Biochemist: Which surface of the target, a bacterial universal stress protein, does this nanobody cover?

The target's sequence is MKILFCTGGSEKSENAIRAGTSLATKLGAEATVLSVGPPHDMINKLLGAEFRMSEVTIDTDRAVIKNTSKYAESGAKILKKAGINVIAKTARGEIADEILREAESGNYDFIVVSAKGKPGDRRLLGSNTRKVLAKAKIPVYVV

The starting binder is EVQLVESGGGLVQAGGSLRLSCVASGITISTDTMAWYRQPPGNERDWVATIYKTITRYADSVKGRFTVSRDNAKNTLYLQMNSLEPEDTATYYCWDANYFIWGQGTLVTVSS

In silico complex, binder last:
């Protein structure tokens, strides 16, 4: 049995991993923790035109890659401390799309996502969770 | 918790000045690529300024009037806004590119 967890590095996403830890333990499951970082062209666009293809863009892009990896590893550490066999993975792109792509390409039994979106959002489900629920082809556990 | 918190917004007369602050917690911003964005009412977020190390760049609409800087000891990014115009009315957002996080924003209203 194999579970896909997702984290953007926020406390909410790590709390969702903690909540899914007891389920993974009871099932004797393996896990993957996926963190999705912004694509390079989004970083390049947001820095302004004069920074495009410059040392600034290159160094910033490297930092994004490093920090996305740190987020995945931080989430994986939570599961590892609970004795779960876990792999940290990263991707770049639109968050919900990359979660769904990983779910399609891997042999997962279900996905764990957080119910809550951004702070102050009173909607029941965050936008990425709604997108995942609408298109996922495997069960989704909402925490 | 990692977050950026903007402050210093308010109501100001055209020609006036404001200094915005963006205080970072949970991360150190001293070498991060950071930017200020603004969102005028009913419009998309527009780029205002970027800082990388000591290199700064500005949108044409704010060049010569706005200055971005940071104080590493206070873990704070600043935007000094001078010669304010009604067109500068917007919610101003701090952004850290290295961690890809945004602040909640601070409202600046410039009256004629």
């Amino acid at each position: 049995m194999k579970i896909l967890f997702c984290t953007g590095g926020s406390e909410k996403s790590e709390n969702a991993i903690r909540a899914g830890t007891s389920l993974a333990t009871k099932l004797g499951a393996e896990a993957t923790v996926l963190s999705v970082g912004p694509p390079h062209d989004m970083i390049n666009k947001l820095l302004g035109a004069e920074f495009r293809m410059s040392e600034v863009t290159i160094d910033t892009d490297r930092a994004v890659i490093k920090n996305t990896s740190k987020y995945a590893e931080s989430g994986a550490k939570i599961l590892k401390k609970a004795g779960i066999n876990v792999i940290a993975k990263t991707a770049r792109g639109e968050i919900a799309d990359e979660i769904l792509r990983e779910a399609e390409s891997g042999n997962y039994d279900f996905i764990v996502v957080s119910a809550k979106g951004k702070p102050g959002d009173r909607r029941l489900l965050g936008s990425n969770t709604r997108k995942v629920l609408a298109k996922a082809k495997i069960p989704v556990y909402v925490v | 918790e990692v977050q950026l918190v903007e402050s210093g917004g308010g109501l100001v007369q055209a020609g006036g000045s404001l200094r915005l602050s963006c205080v970072a917690s949970g991360i150190t911003i001293s070498t991060d690529t950071m930017a200020w964005y603004r969102q005028p009412p009913g419009n998309e977020r527009d780029w205002v300024a970027t800082i990388y190390k000591t290199i700064t760049r500005y949108a044409d609409s704010v060049k010569g009037r706005f200055t971005v800087s940071r104080d590493n000891a206070k873990n704070t990014l600043y935007l000094q806004m001078n010669s304010l115009e009604p067109e500068d009315t917007a919610t101003y957002y701090c952004w850290d590119a290295n961690y890809f996080i945004w602040g909640q924003g601070t409202l600046v209203t410039v009256s004629s």

Structural biologist: A largely helical one, with hydrophobic I43, L46, L47 and F51 alongside polar D59, T60 and N67. Numbering runs sequentially along each chain, without an antibody scheme. All structures and outcomes here are computed, and none rests on an experiment.

Biochemist: Is it true that R57K+N98D+Y99F in the binder would leave binding unaffected?

Structural biologist: Yes, predicted binding is essentially unaffected. K57 still lies against the target's E50 and F51, though the salt bridge to E50 goes. CDR3 positions 98 and 99 hydrogen-bond to target N67 and Y71 through backbone, which may explain their tolerance. The starting design remains the baseline.

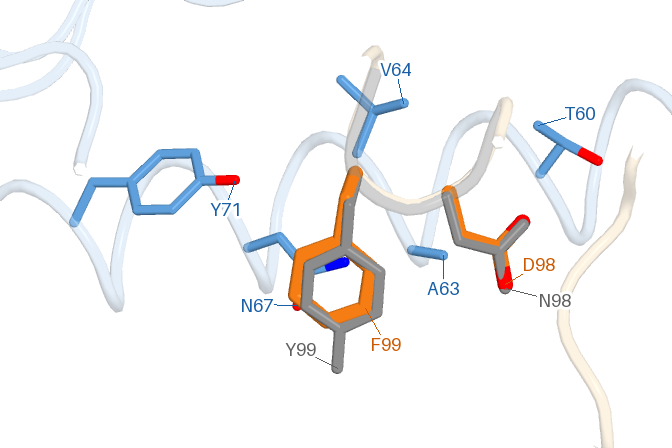
N98D and Y99F near target A63, N67 and Y71, with old side chains gray, new ones orange and target residues blue. Throughout, dashed lines are the polar contacts of just the one model drawn; the discussion ignores those that don't recur across predictions.

Biochemist: How does T33D+Y52Q look for binding?

Structural biologist: Poor; modelled binding deteriorates sharply. D33 keeps the hydrogen bond to target T60 but stops packing against it and L47. The binder's Y52 rests on target V56 and D59 and hydrogen-bonds to D59, whereas glutamine only grazes L47. Either mutation could be responsible.

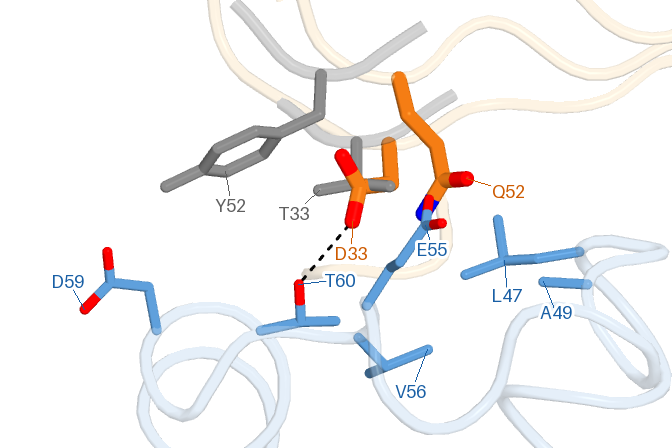
Y52Q and T33D with target L47, V56, D59 and T60.

Biochemist: How would R57K alone change engagement with the target?

Structural biologist: It leaves predicted engagement unchanged, so the baseline stays. Lysine preserves the packing on target E50 and F51 without the salt bridge, suggesting that this charge pair contributes little.

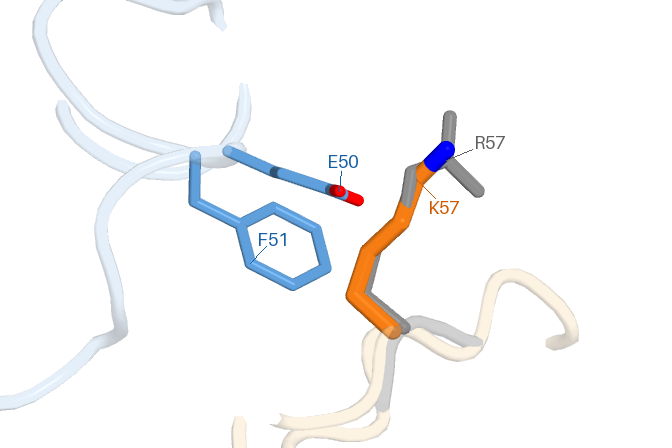
R57K beside target E50 and F51.

Biochemist: If T33D+A97N+F100Y went in, would the complex be more or less stable?

Structural biologist: Far less stable, by prediction. In the baseline, T33 touches target L47 and T60, A97 skims the surface, and F100 sits on target P38, M42, I43 and L46. The variant cannot be placed reliably, so its contacts are unknown. Adding polar groups against such a greasy patch is a plausible cause.

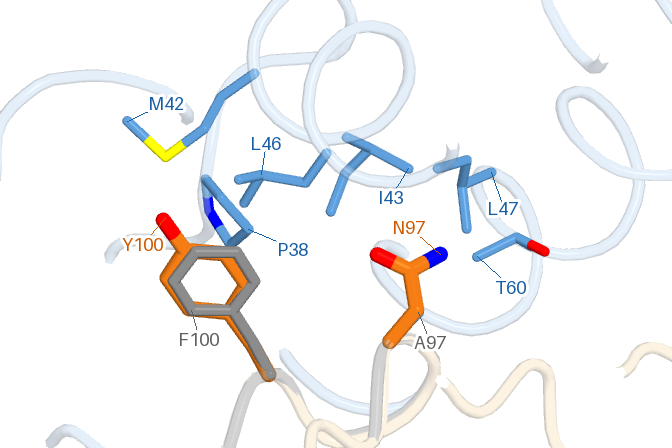
F100Y and A97N laid onto the baseline's pose, near target P38, M42, I43, L46 and L47.

Biochemist: What does T33K+I55L do to affinity?

Structural biologist: It lowers the expected affinity. K33 still packs against target L47 and T60 but loses threonine's hydrogen bond, while L55 keeps the contact with target F51. The binder's F100 also trades target M42, I43 and L46 for G37 and V64. The missing hydrogen bond may matter, but the two mutations aren't separated.

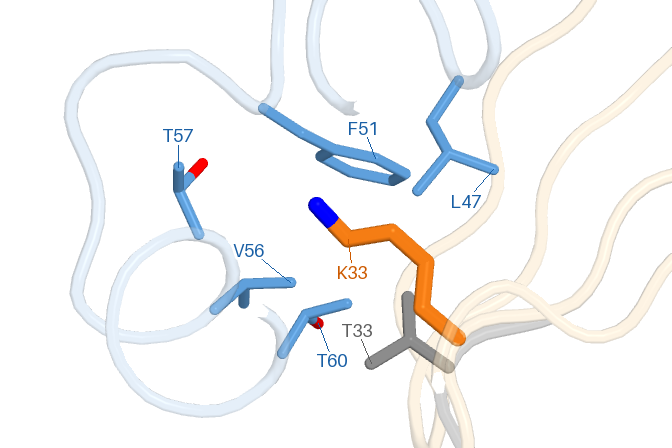
T33K among target L47, V56 and T60.

Biochemist: Would T50F leave binding unaffected?

Structural biologist: No, binding is predicted to rise, and this becomes the baseline. In CDR2, threonine touches target F51 and hydrogen-bonds to the backbone of L47. Phenylalanine instead lies on target I43, L46 and L47, probably burying more hydrophobic surface. The pose shifts, with the binder's framework Y37 releasing target L46 and its W47 picking it up, so other contacts now differ too.

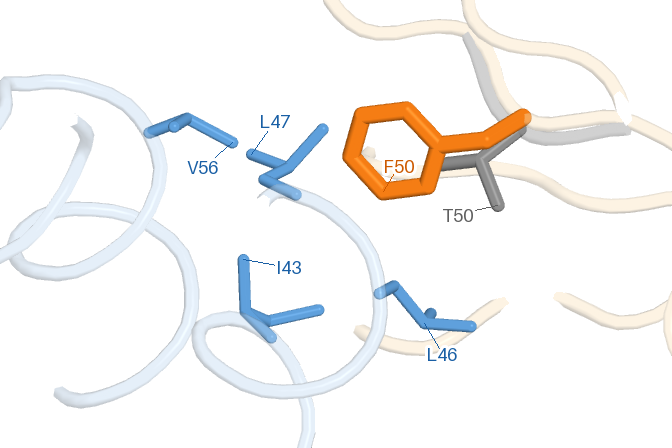
T50F with target I43, L46, L47 and V56, the old binder laid onto the new pose.

Biochemist: And how does Y52N look?

Structural biologist: Poor; computed binding falls steeply. Tyrosine spans target E55, V56 and D59, hydrogen-bonding to D59, while asparagine reaches only V56. The salt bridge from binder K53 to target E55 also disappears. A short polar side chain apparently cannot replace the ring's reach and surface.

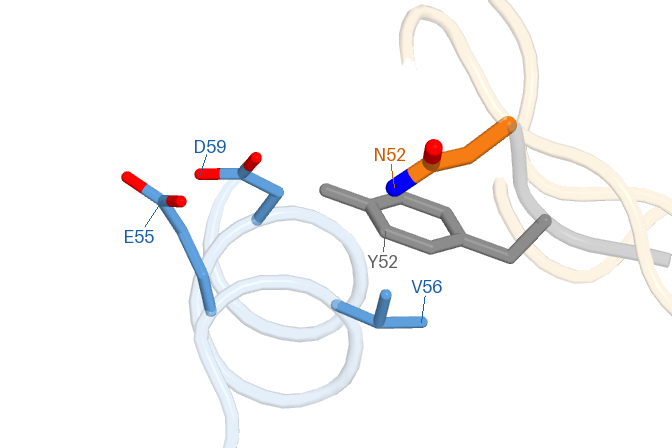
Y52N facing target E55, V56 and D59.

Biochemist: How would R57Y+F100A change engagement?

Structural biologist: It greatly weakens engagement in the model. Y57 retains arginine's contacts with target L47 and F51. In this pose, the binder's F100 nestles among target G37, P38, V64, N67, T68 and Y71, and alanine keeps only P38. The vacated space is the likelier cause, although no variant isolates it.

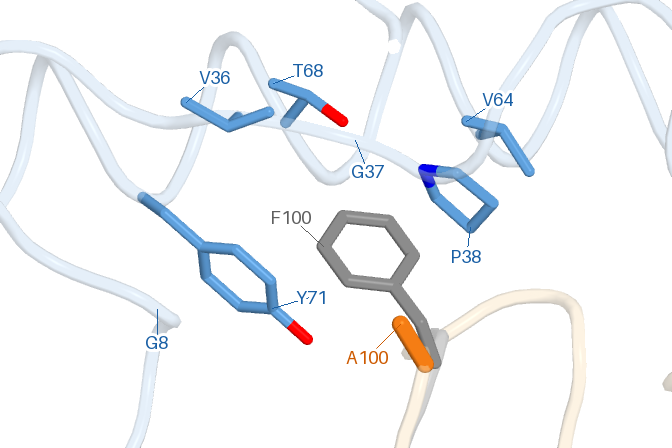
F100A amid target G37, P38, V64, T68 and Y71.

Biochemist: With R57K+A97F, would the complex be more or less stable?

Structural biologist: More stable, the prediction says, and both mutations join the baseline. Alanine at 97 hardly reaches the target, whereas phenylalanine settles against its M42, I43 and L46. K57 gives up target F51 but gains a hydrogen bond to the backbone of L47. Filling a hydrophobic gap is an attractive explanation, though lysine may contribute.

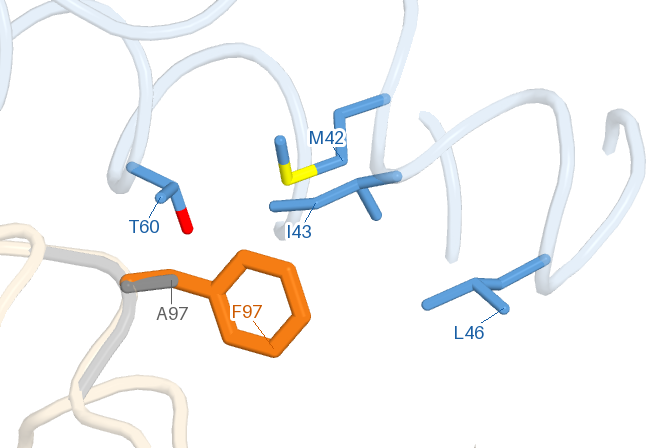
A97F with target M42, I43, L46 and T60.

Biochemist: What does Y99R do to affinity?

Structural biologist: Nothing meaningful; predicted affinity holds steady, and the baseline keeps tyrosine. Arginine loses the packing on target N67 and brings a positive charge near target K70. Its backbone hydrogen bond to target Y71 survives, but the contacts don't show why the swap costs so little.

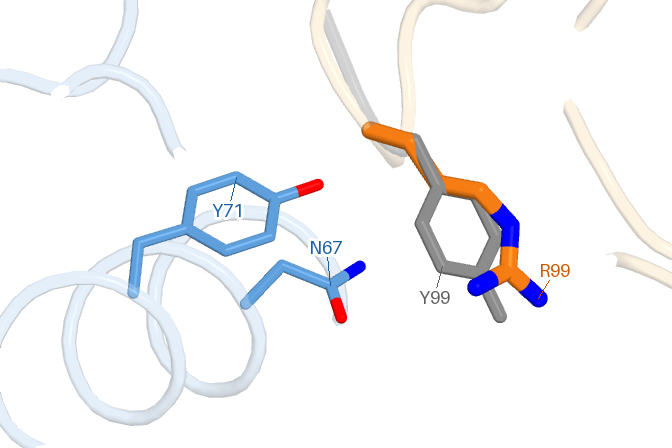
Y99R beside target N67 and Y71.

Biochemist: Is it true that T31D would make no difference to binding?

Structural biologist: Yes, essentially none is predicted, and it isn't carried forward. Neither threonine nor aspartate at this CDR1 position touches the target consistently.

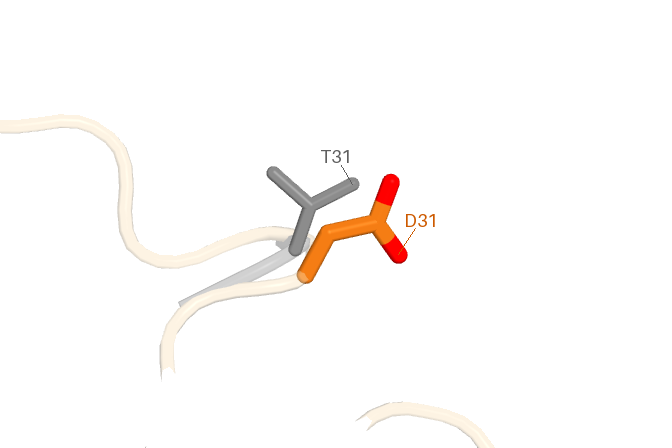
T31D, with no target residue near enough to draw.

Biochemist: How does Y99I look for binding?

Structural biologist: Poor; modelled binding deteriorates. Isoleucine keeps the backbone hydrogen bond to target Y71 and loses the packing on N67. Arginine loses that too without penalty, so it cannot be the whole reason. Perhaps a beta-branched side chain suits this loop less well.

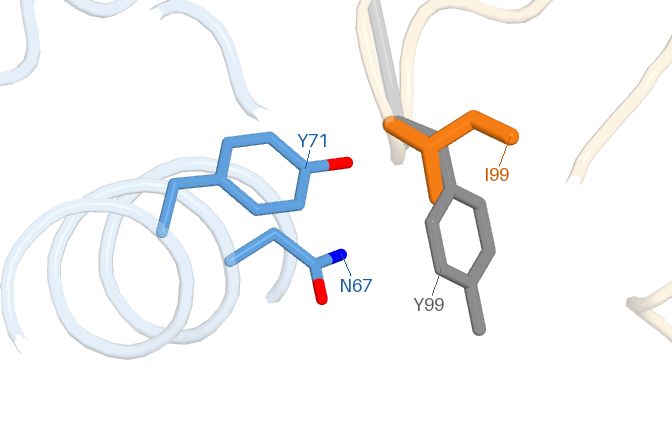
Y99I beside target N67 and Y71.

Biochemist: How would T31D+I55L+Y99R change engagement?

Structural biologist: It strengthens predicted engagement, and all three enter the baseline. D31 makes no lasting contact, and R99 again leaves target N67, sits near K70 and keeps its backbone bond to Y71. Position 55 moves from target M53 to brush F51 and V56. Elsewhere, binder F50 gains target L46, and binder K57 gains target F51. Since T31D and Y99R are each neutral alone, I55L or the combination may settle the neighbouring packing.

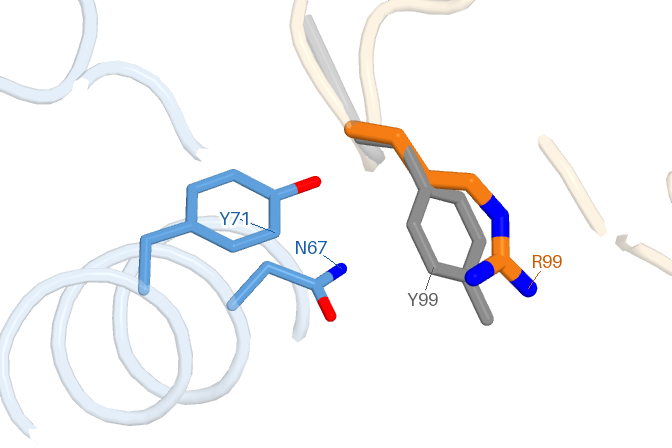
Y99R, one of this variant's mutations, with target N67 and Y71.

Biochemist: If F97I went in, would the complex be more or less stable?

Structural biologist: Less stable, as computed. Isoleucine touches target M42 and T60 but misses I43 and L46, which the ring covers. Binder K57 also loses target F51, and framework Y93 loses target P119 and G120. Hydrophobicity alone seems insufficient without the ring's size and shape.

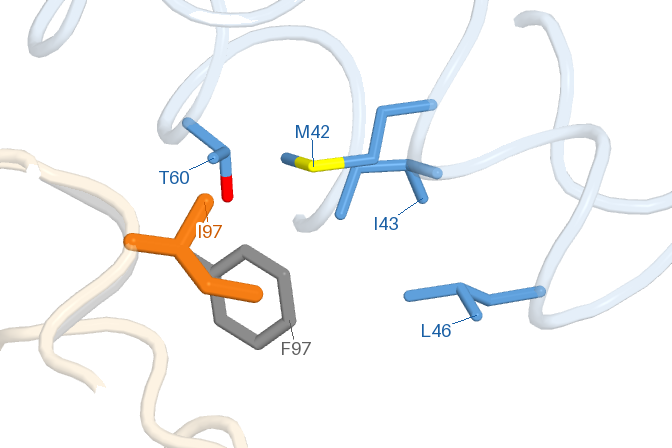
F97I with target M42, I43, L46 and T60.

Biochemist: What does F50Y+Y52F do to affinity?

Structural biologist: It lowers predicted affinity a great deal. Y50 retains target L47 but loses I43, L46 and V56. F52 stays on target V56 and D59, without the E55 contact or the hydrogen bond to D59. In effect, a hydroxyl leaves an acidic partner and another appears at a hydrophobic patch, and either change could hurt.

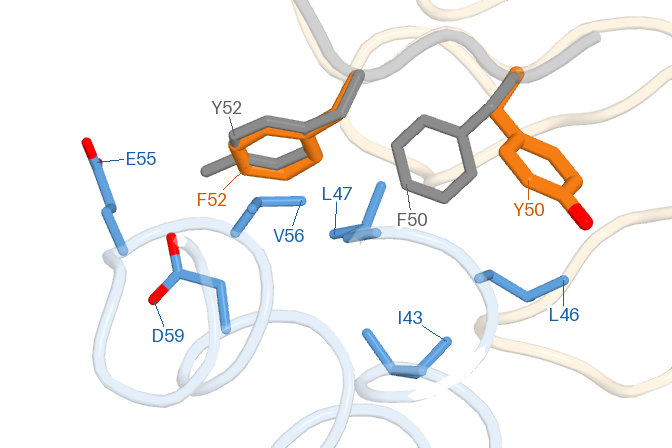
Y52F and F50Y with target I43, L46, L47, E55, V56 and D59.

Biochemist: Which design comes out best overall?

Structural biologist: The one carrying T31D+T50F+I55L+R57K+A97F+Y99R. It is predicted to bind far better than the start, with a confidently modelled interface.

Its sequence is EVQLVESGGGLVQAGGSLRLSCVASGITISDDTMAWYRQPPGNERDWVAFIYKTLTKYADSVKGRFTVSRDNAKNTLYLQMNSLEPEDTATYYCWDFNRFIWGQGTLVTVSS

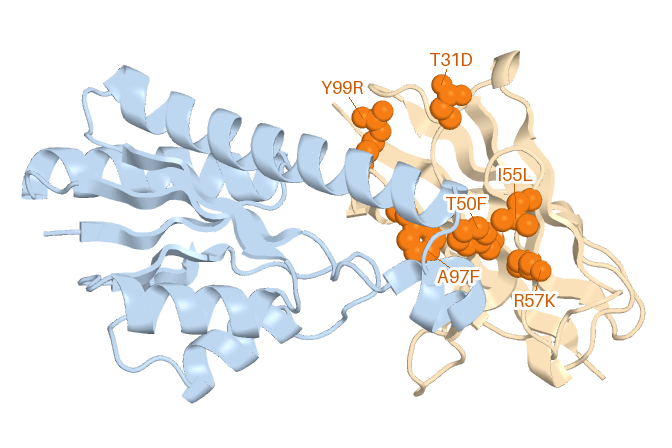
The whole final complex, target pale blue and binder pale orange, with side chains that differ from the start as orange spheres.

Biochemist: So what does this target want from a binder?

Structural biologist: The predictions favor aromatic rings against its helices. Binder F50 and F97 cover the hydrophobic patch of target M42, I43, L46 and L47, while binder F100 fills the site around target P38, V64 and Y71. At binder position 52 they favor tyrosine, which both packs and hydrogen-bonds to target D59, and at 33 threonine, which does the same with target T60. Binder position 31 tolerates aspartate, 57 takes lysine or arginine, and 99 accepts an aromatic or arginine.

They disfavor shrinking 52 or 97 and putting isoleucine at 99. Judging only from combined mutations, they also argue against a charge at 33, a hydroxyl at 50 and replacing the phenylalanine at 100.